# Single-residue edits to a nanobody against an AraC-type domain

The starting design is a 120-residue nanobody that sits against strands and neighbouring loops of its target, an AraC-type arabinose-binding/dimerisation domain-containing protein. All structures and binding changes described here are computed, not measured in a laboratory.

Target sequence: MIKAYKLYTDADGNSRVATGYVPDRKNLDTYQLEFKETPSPASYDWHTAPFLQYVLTLTGTLEFTTSTGEVFIIQPGDVLLAADLTGKGHKWRLLDEHPWKRAYVRLRNLEDASFMEDETAP

Starting nanobody: QVQLVESGGGLVQAGGSLRLSCAASGFDVSIDIMAWYRQAPGKQRELVAAILSSGSRFYADFVKGRFTISRGNAKNTVYLQMNSLSVEDTAVYYCATLIPTRTGLYKRYWGQGTQVTVSS

Predicted starting complex, target first:
């Protein structure tokens, strides 16, 4: 299993983060791949995910903050499912002198992500 | 208990230098993210610099090469060397750390702050 994070919108319109996994050796139905690079320093204030997508970080270390104040760190090799398409959103800051280089892998439906949430983590 | 204690603030003339220190206890500065923030009166607290466990360092745009963050791992201490100070740098400076919790999320801890005042 591969460790992953999911950003989602709760019933109150807040972005939240769940920890979990993506299954090993499972094909996912996706429709678009985009590579992107953002030089340091960089940040992005409150926003929602523009697409339902996996974000695969290749370089850079980022601090993410949800609208409820939850904090998680994305490092090279981390997997993020961005699914907080509505609500108050999240923000991020690049905490690295290296650029944030990543791949976006877009999904049509949340069910296609095969994200398995940690049932023991709040 | 996680504790962060800043020192080295004070009054300095524009163009001058200060070295801030952050003595840490209850965790190891070499394995966690360490940062300096500042807050001027009436403004929100803003990130100044960060140092990752890898040694990679981050600086806000307004630093413009004037500040250097570093670690003294033997003393469990993080430093901010501030050169070419201007009146816009006047603020309370806070040391901070991000420590992972049992759920894999992070909790931020703050020091009490040290005042830096730059006179023209």
């Amino acid at each position: 299993m591969i460790k992953a994070y999911k950003l989602y919108t709760d019933a109150d319109g807040n972005s939240r983060v769940a920890t979990g996994y993506v299954p090993d050796r499972k094909n996912l139905d996706t429709y678009q791949l985009e590579f992107k690079e953002t030089p340091s320093p960089a940040s992005y204030d409150w926003h929602t995910a523009p697409f339902l997508q996996y974000v695969l970080t290749l370089t850079g270390t980022l601090e993410f903050t949800t609208s409820t104040g939850e904090v998680f760190i994305i490092q090279p090799g981390d997997v993020l499912l961005a699914a907080d398409l509505t609500g108050k959103g999240h923000k991020w800051r690049l905490l690295d002198e290296h650029p944030w280089k990543r791949a976006y892998v877009r999904l049509r439906n949340l069910e296609d992500a095969s994200f398995m949430e940690d049932e023991t983590a709040p | 208990q996680v504790q962060l204690v800043e020192s080295g603030g004070g009054l300095v003339q524009a163009g001058g230098s200060l070295r801030l220190s952050c003595a840490a206890s209850g965790f190891d500065v070499s394995i966690d993210i360490m940062a300096w923030y500042r807050q001027a009166p009436g403004k929100q607290r803003e990130l100044v610099a960060a140092i990752l466990s890898s040694g990679s360092r981050f600086y806000a745009d307004f630093v413009k090469g004037r500040f250097t963050i570093s670690r003294g791992n033997a003393k469990n201490t993080v430093y901010l060397q501030m050169n070419s100070l201007s009146v816009e740098d006047t603020a309370v400076y806070y040391c901070a750390t991000l420590i992972p919790t049992r759920t894999g999320l992070y909790k931020r801890y703050w020091g009490q702050g040290t005042q830096v005042t730059v006179s023209s």

Residues are numbered sequentially along each chain, not by an antibody scheme. In CDR3, Tyr106 forms a backbone-to-backbone hydrogen bond with target Val71 and lies against Val71, Phe72 and Ile73. Binder Leu105 rests on target Val17 and Glu70, and Thr103 on target Pro122. Binder Leu98 and Arg108 both meet target Glu63, the arginine through a salt bridge.

In CDR2, Leu52 covers target Thr61, Leu95 and Asp96, Ser56 hydrogen-bonds to target Asp96, and Phe58 contacts target Pro41, Leu95 and Asp96. Ile33 of CDR1 touches target Ile73, while framework Leu47 and Asp61 meet target Arg93 and Pro41, respectively. Each mutant carries one edit to the nanobody and is compared with the baseline, the best design so far.

## Pro100→Lys

With Pro100→Lys, interaction with the target is predicted to be favoured, and this mutant becomes the baseline. Neither residue holds a steady target contact at this CDR3 position, but binder Ile33 gains packing against target Leu95. The benefit may be indirect, perhaps from lifting proline's constraint on the loop.

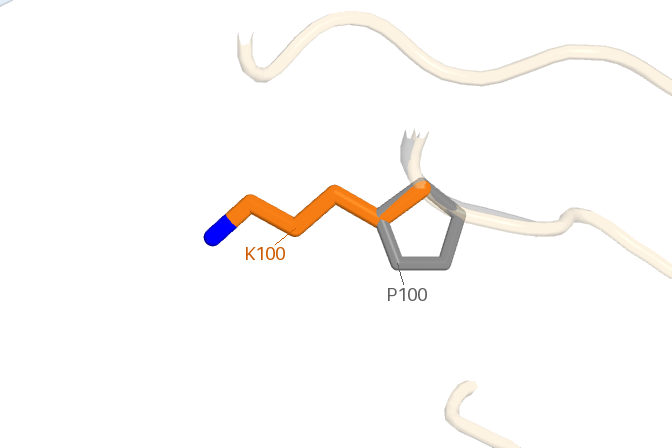
Pro100→Lys, with the old side chain in gray and the new in orange; target residues, blue in close-ups, are too distant to be drawn here. The close-ups each come from a single predicted structure, whose polar contacts are dashed; a bond that most other predictions lack is treated as absent in the text.

## Arg57→Tyr

Relative to the baseline, Arg57→Tyr leaves the modelled association about the same and is not kept. This CDR2 residue retains its backbone-to-backbone hydrogen bond with target Glu97 and adds packing and another hydrogen bond there. Binder Ser56 loses its bond to target Asp96, which may offset those gains.

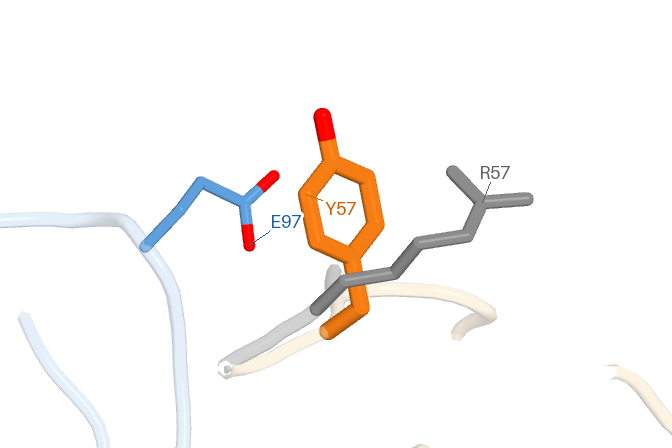
Arg57→Tyr beside target Glu97.

## Phe58→Tyr

The predicted consequence of Phe58→Tyr is essentially preserved binding, and the baseline stands. Both rings lie against target Pro41, Leu94, Leu95 and Asp96, so the added hydroxyl appears to contribute little.

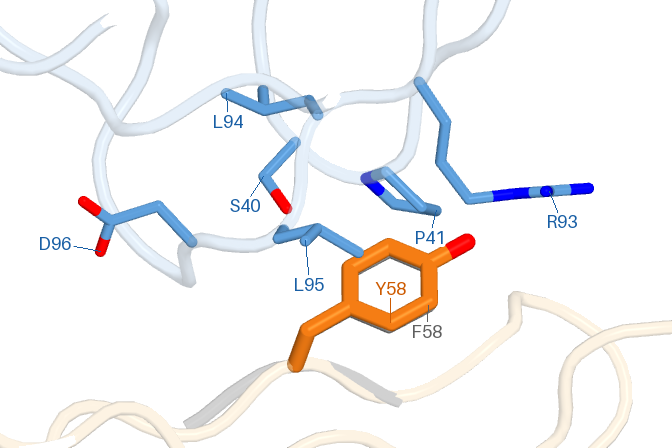
Phe58→Tyr with target Pro41, Leu94, Leu95 and Asp96.

## Leu105→Ile

Computed affinity following Leu105→Ile turns out lower, so leucine stays. Isoleucine keeps the contact with target Val17 but not Glu70, and binder Ile33 loses target Leu95. Since the two side chains are equal in size, the site probably discriminates by shape.

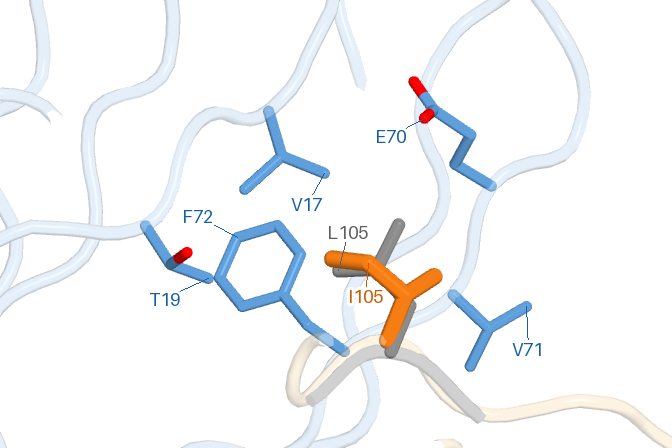
Leu105→Ile among target Val17, Thr19, Glu70 and Phe72.

## Ser56→Lys

Ser56→Lys is predicted to disfavour the interaction and is set aside. Serine's hydrogen bond to target Asp96 gives way to a glancing contact with target His98. Binder Ile33, Leu52 and Arg57 also lose their respective links to target Leu95, Asp96 and Glu97. Although its charge complements this acidic loop, lysine seems too long for the site.

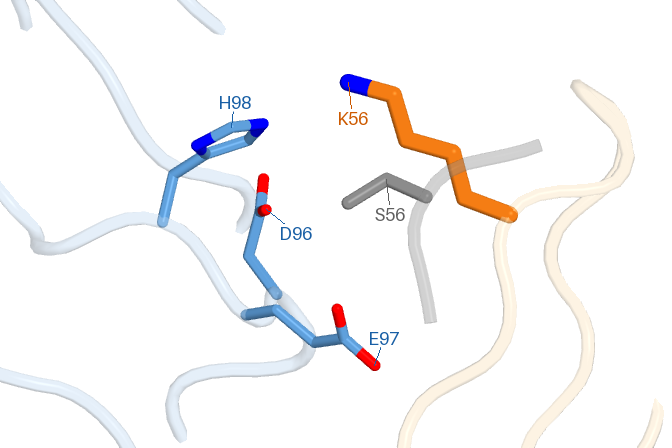
Ser56→Lys near target Asp96, Glu97 and His98.

## Arg57→Thr

Against the baseline, Arg57→Thr greatly weakens the predicted association and is dropped. The backbone hydrogen bond with target Glu97 disappears, leaving threonine only brushing that residue. Binder Ile33 also loses target Leu95, and binder Leu52 loses target Asp96. As tyrosine is tolerated here, branching next to the backbone may be what disturbs the pairing.

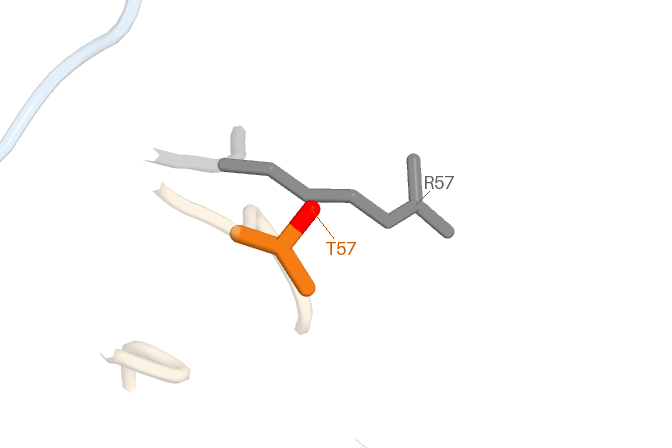
Arg57→Thr, with no target residue near enough to draw.

## Tyr106→Ile

The expected consequence of Tyr106→Ile is much weaker binding, so tyrosine remains. The mutant cannot be placed reliably on the target, leaving its contacts unknown. Tyrosine spans target Val71, Phe72 and Ile73, and its broad ring plausibly helps hold the backbone hydrogen bond to Val71 in place.

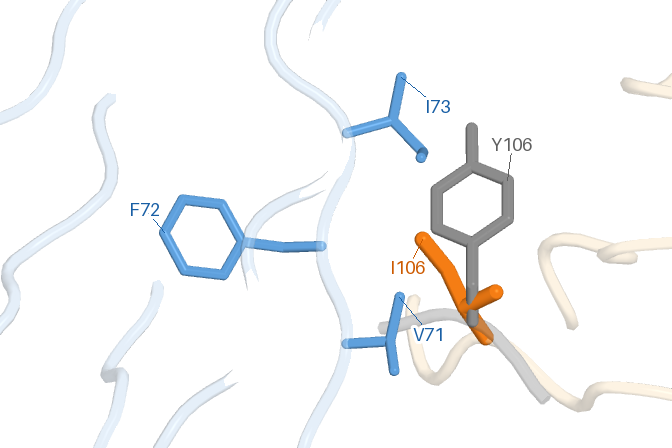
Tyr106→Ile laid onto the baseline pose, with target Val71, Phe72 and Ile73.

## Gly104→Leu

Modelled affinity after Gly104→Leu is far lower, and the edit is discarded. This CDR3 glycine only grazes target Tyr5. Leucine reaches target Lys3, but binder Leu52 loses target Asp96, suggesting that the added bulk shifts the nanobody's seating.

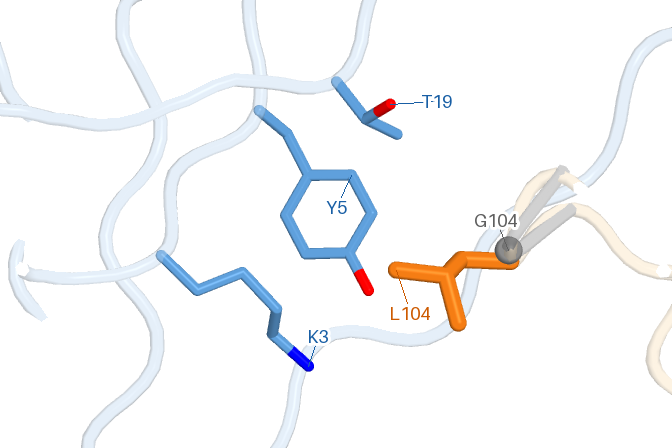
Gly104→Leu with target Lys3, Tyr5 and Thr19.

## Gly104→Ile

With Gly104→Ile, the predicted interaction is strongly disfavoured, and glycine is retained. Where glycine sits lightly against target Tyr5, isoleucine yields no dependable bound arrangement. Both edits at this position suggest that the loop needs glycine's small size or backbone freedom.

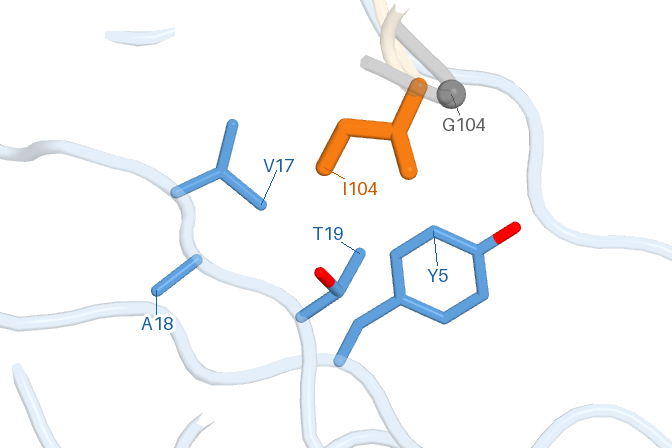
Gly104→Ile with target Tyr5, Val17, Ala18 and Thr19.

## Phe58→Arg

Compared with the baseline, Phe58→Arg sharply weakens the computed association and is not adopted. Arginine still touches target Leu95 and Asp96 but gives up Pro41 and Leu94, and binder Arg57 loses its backbone bond with target Glu97. A charged, flexible side chain probably suits this largely nonpolar patch poorly.

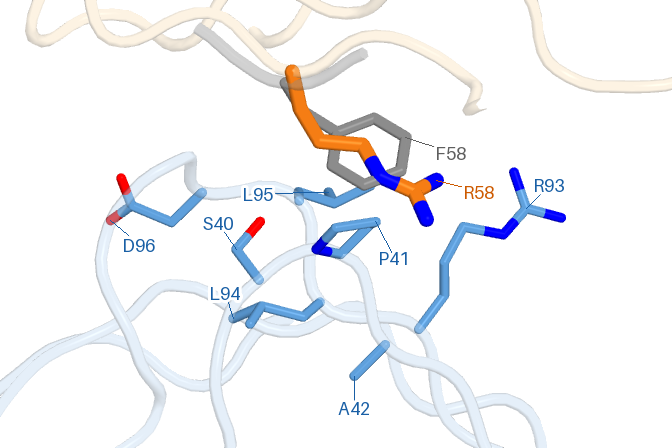
Phe58→Arg amid target Pro41, Arg93, Leu94, Leu95 and Asp96.

## Leu105→Ala

Leu105→Ala results in greatly weakened predicted binding, leaving the baseline unchanged. No trustworthy placement emerges for this mutant. Alanine's methyl group is presumably too short to bridge target Val17 and Glu70 as leucine does.

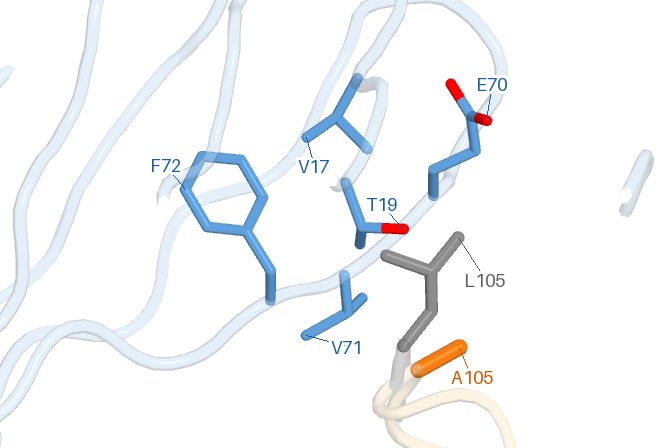
Leu105→Ala laid onto the baseline pose, near target Val17, Glu70 and Phe72.

## Phe58→Val

Predicted affinity following Phe58→Val turns out higher, and the edit joins Lys100 in the baseline. Valine keeps target Pro41 and Leu95 while releasing Leu94 and Asp96. Binder Ser56 gains a hydrogen bond to the backbone of target Glu97, and binder Arg57 gains a backbone hydrogen bond to the same residue. A smaller nonpolar side chain may let CDR2 settle closer to the target loop.

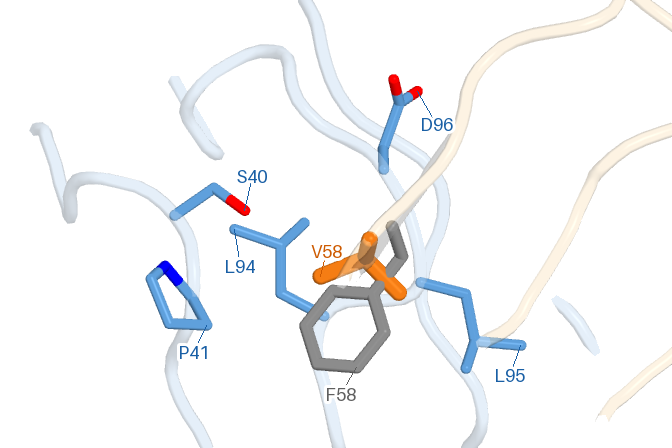
Phe58→Val with target Pro41, Leu94, Leu95 and Asp96.

## Leu105→Thr

Under Leu105→Thr, interaction is expected to be heavily disfavoured, so leucine is kept. Leucine rests on target Val17 in the current baseline, whereas the mutant has no convincing bound position. Threonine is shorter, more polar and branched like isoleucine, all of which could impair this packing.

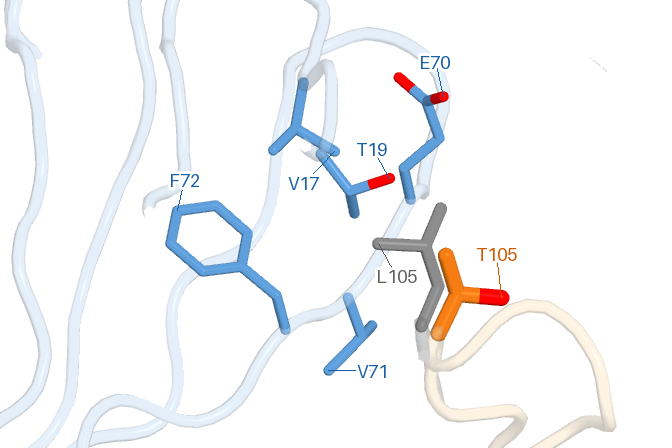
Leu105→Thr laid onto the baseline pose, near target Val17, Thr19 and Glu70.

## Ser56→Tyr

Relative to the baseline, Ser56→Tyr severely weakens the modelled association and is rejected. Serine now hydrogen-bonds to both target Asp96 and the Glu97 backbone, and nestles against Glu97. The mutant's placement is uncertain, but a large ring is unlikely to put its hydroxyl where serine's sits.

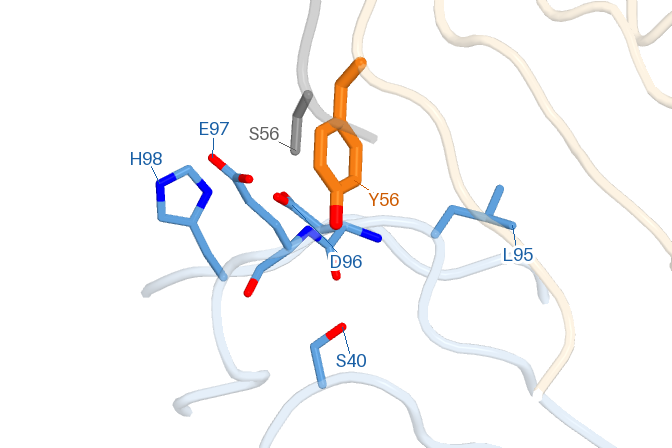
Ser56→Tyr with target Leu95, Asp96, Glu97 and His98.

## Ser56→Asn

The computed consequence of Ser56→Asn is weakened binding, and serine stays. Asparagine hydrogen-bonds to target Asp96 and His98 and still lies against Glu97, while binder Val58 gains contact with target Asp96. The bond to the Glu97 backbone is missing, however, and may matter more than these additions.

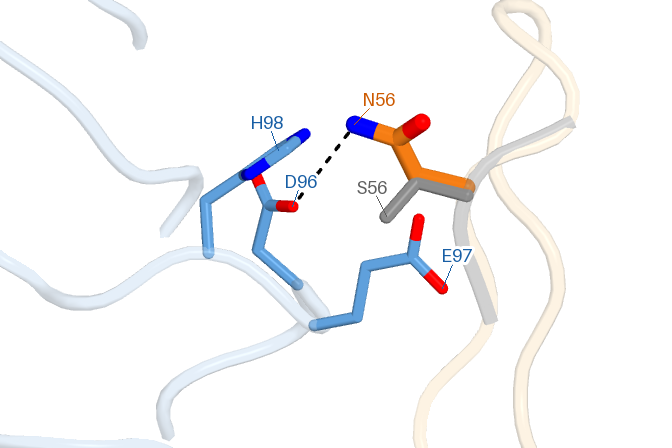
Ser56→Asn beside target Asp96, Glu97 and His98.

## Asp32→Asn

Modelled affinity after Asp32→Asn is higher, and the edit enters the baseline alongside Lys100 and Val58. Neither residue at this CDR1 position steadily touches the target, so the contacts do not explain the gain. Removing a negative charge might ease approach to a site with several acidic residues.

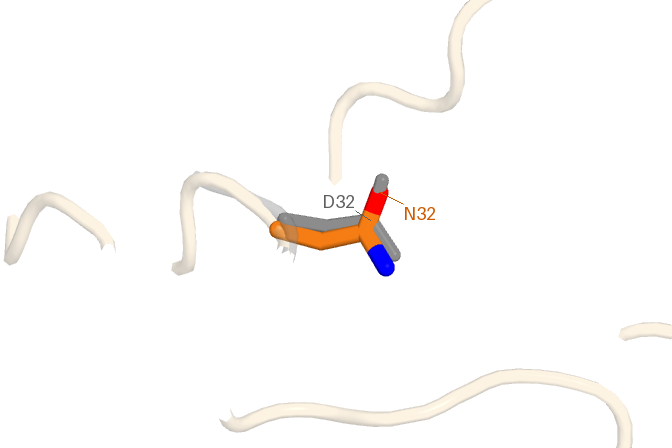
Asp32→Asn, with no target residue close enough to show.

## Ile33→Val

With Ile33→Val, the predicted interaction is strongly disfavoured, and isoleucine remains. Isoleucine touches both target Ile73 and Leu95, whereas the mutant cannot be positioned with confidence. Valine, one carbon shorter, may be unable to span the two.

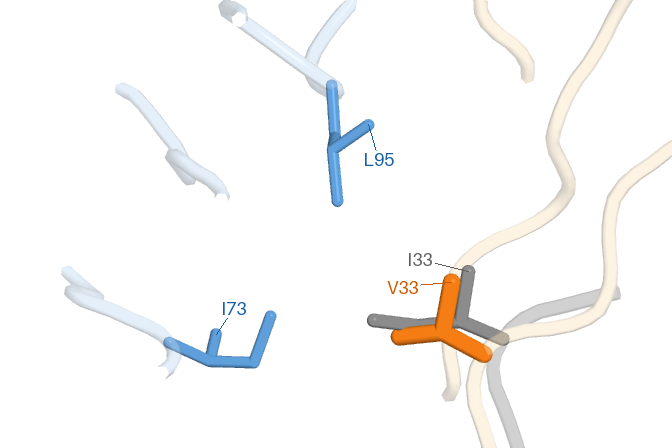
Ile33→Val with target Ile73 and Leu95.

## Ser56→Thr

Against the baseline, Ser56→Thr greatly weakens the predicted association and is not kept. No reliable complex emerges, although threonine retains a hydroxyl. Its extra methyl group may crowd the spot where serine bonds to target Asp96 and the Glu97 backbone.

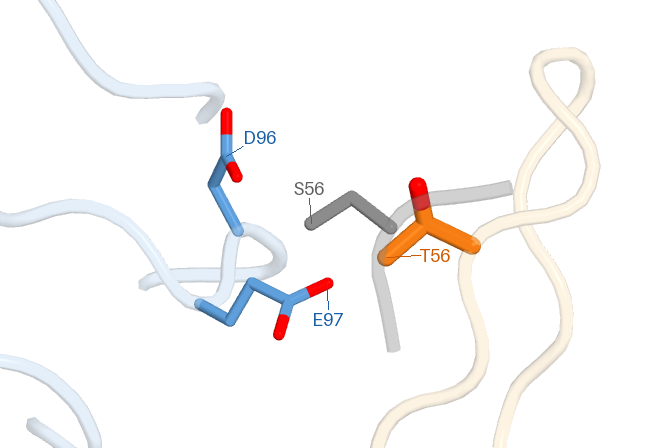
Ser56→Thr next to target Asp96 and Glu97.

## Asp32→Asn + Phe58→Val + Pro100→Lys

The best design overall combines these three edits. It is predicted to bind far better than the starting design, and its interface is modelled with confidence. In this complex, binder Val58 rests only on target Leu95, and binder Lys100 lies near target Lys3, a like-charge pairing that does not account for its benefit.

Final nanobody: QVQLVESGGGLVQAGGSLRLSCAASGFDVSINIMAWYRQAPGKQRELVAAILSSGSRVYADFVKGRFTISRGNAKNTVYLQMNSLSVEDTAVYYCATLIKTRTGLYKRYWGQGTQVTVSS

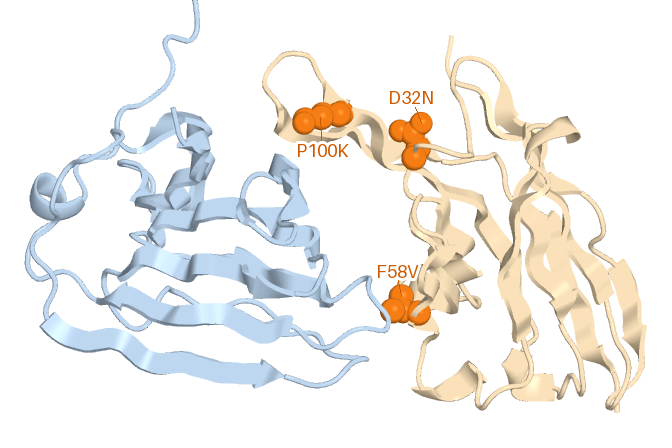
The whole final complex, with the target in pale blue, the binder in pale orange and the side chains that differ from the start as orange spheres.

## What the target wants from a binder

The predictions favour closely fitted hydrophobic side chains on the target's strands. These are binder Tyr106 along target Val71 and Ile73, with its backbone hydrogen bond, binder Leu105 on target Val17 and Glu70, and binder Ile33 between target Ile73 and Leu95. The packing of binder Leu47, Leu52 and Leu98 and the salt bridge from Arg108 to target Glu63 appear in both the starting and final designs, though no edit tests them.

At the target's acidic Asp96–Glu97 loop, they favour serine at binder position 56, a residue at 57 that preserves backbone bonding, such as arginine or tyrosine, and an uncharged, hydrophobic residue at 58, where valine outranks the rings. Away from the packed contacts, binder Asn32 and Lys100 are preferred to aspartate and proline.

The predictions argue against bulk at binder position 104, anything larger than serine at 56, threonine at 57 and arginine at 58. They also disfavour shortening or reshaping the side chains at 33, 105 and 106, even by edits that look conservative.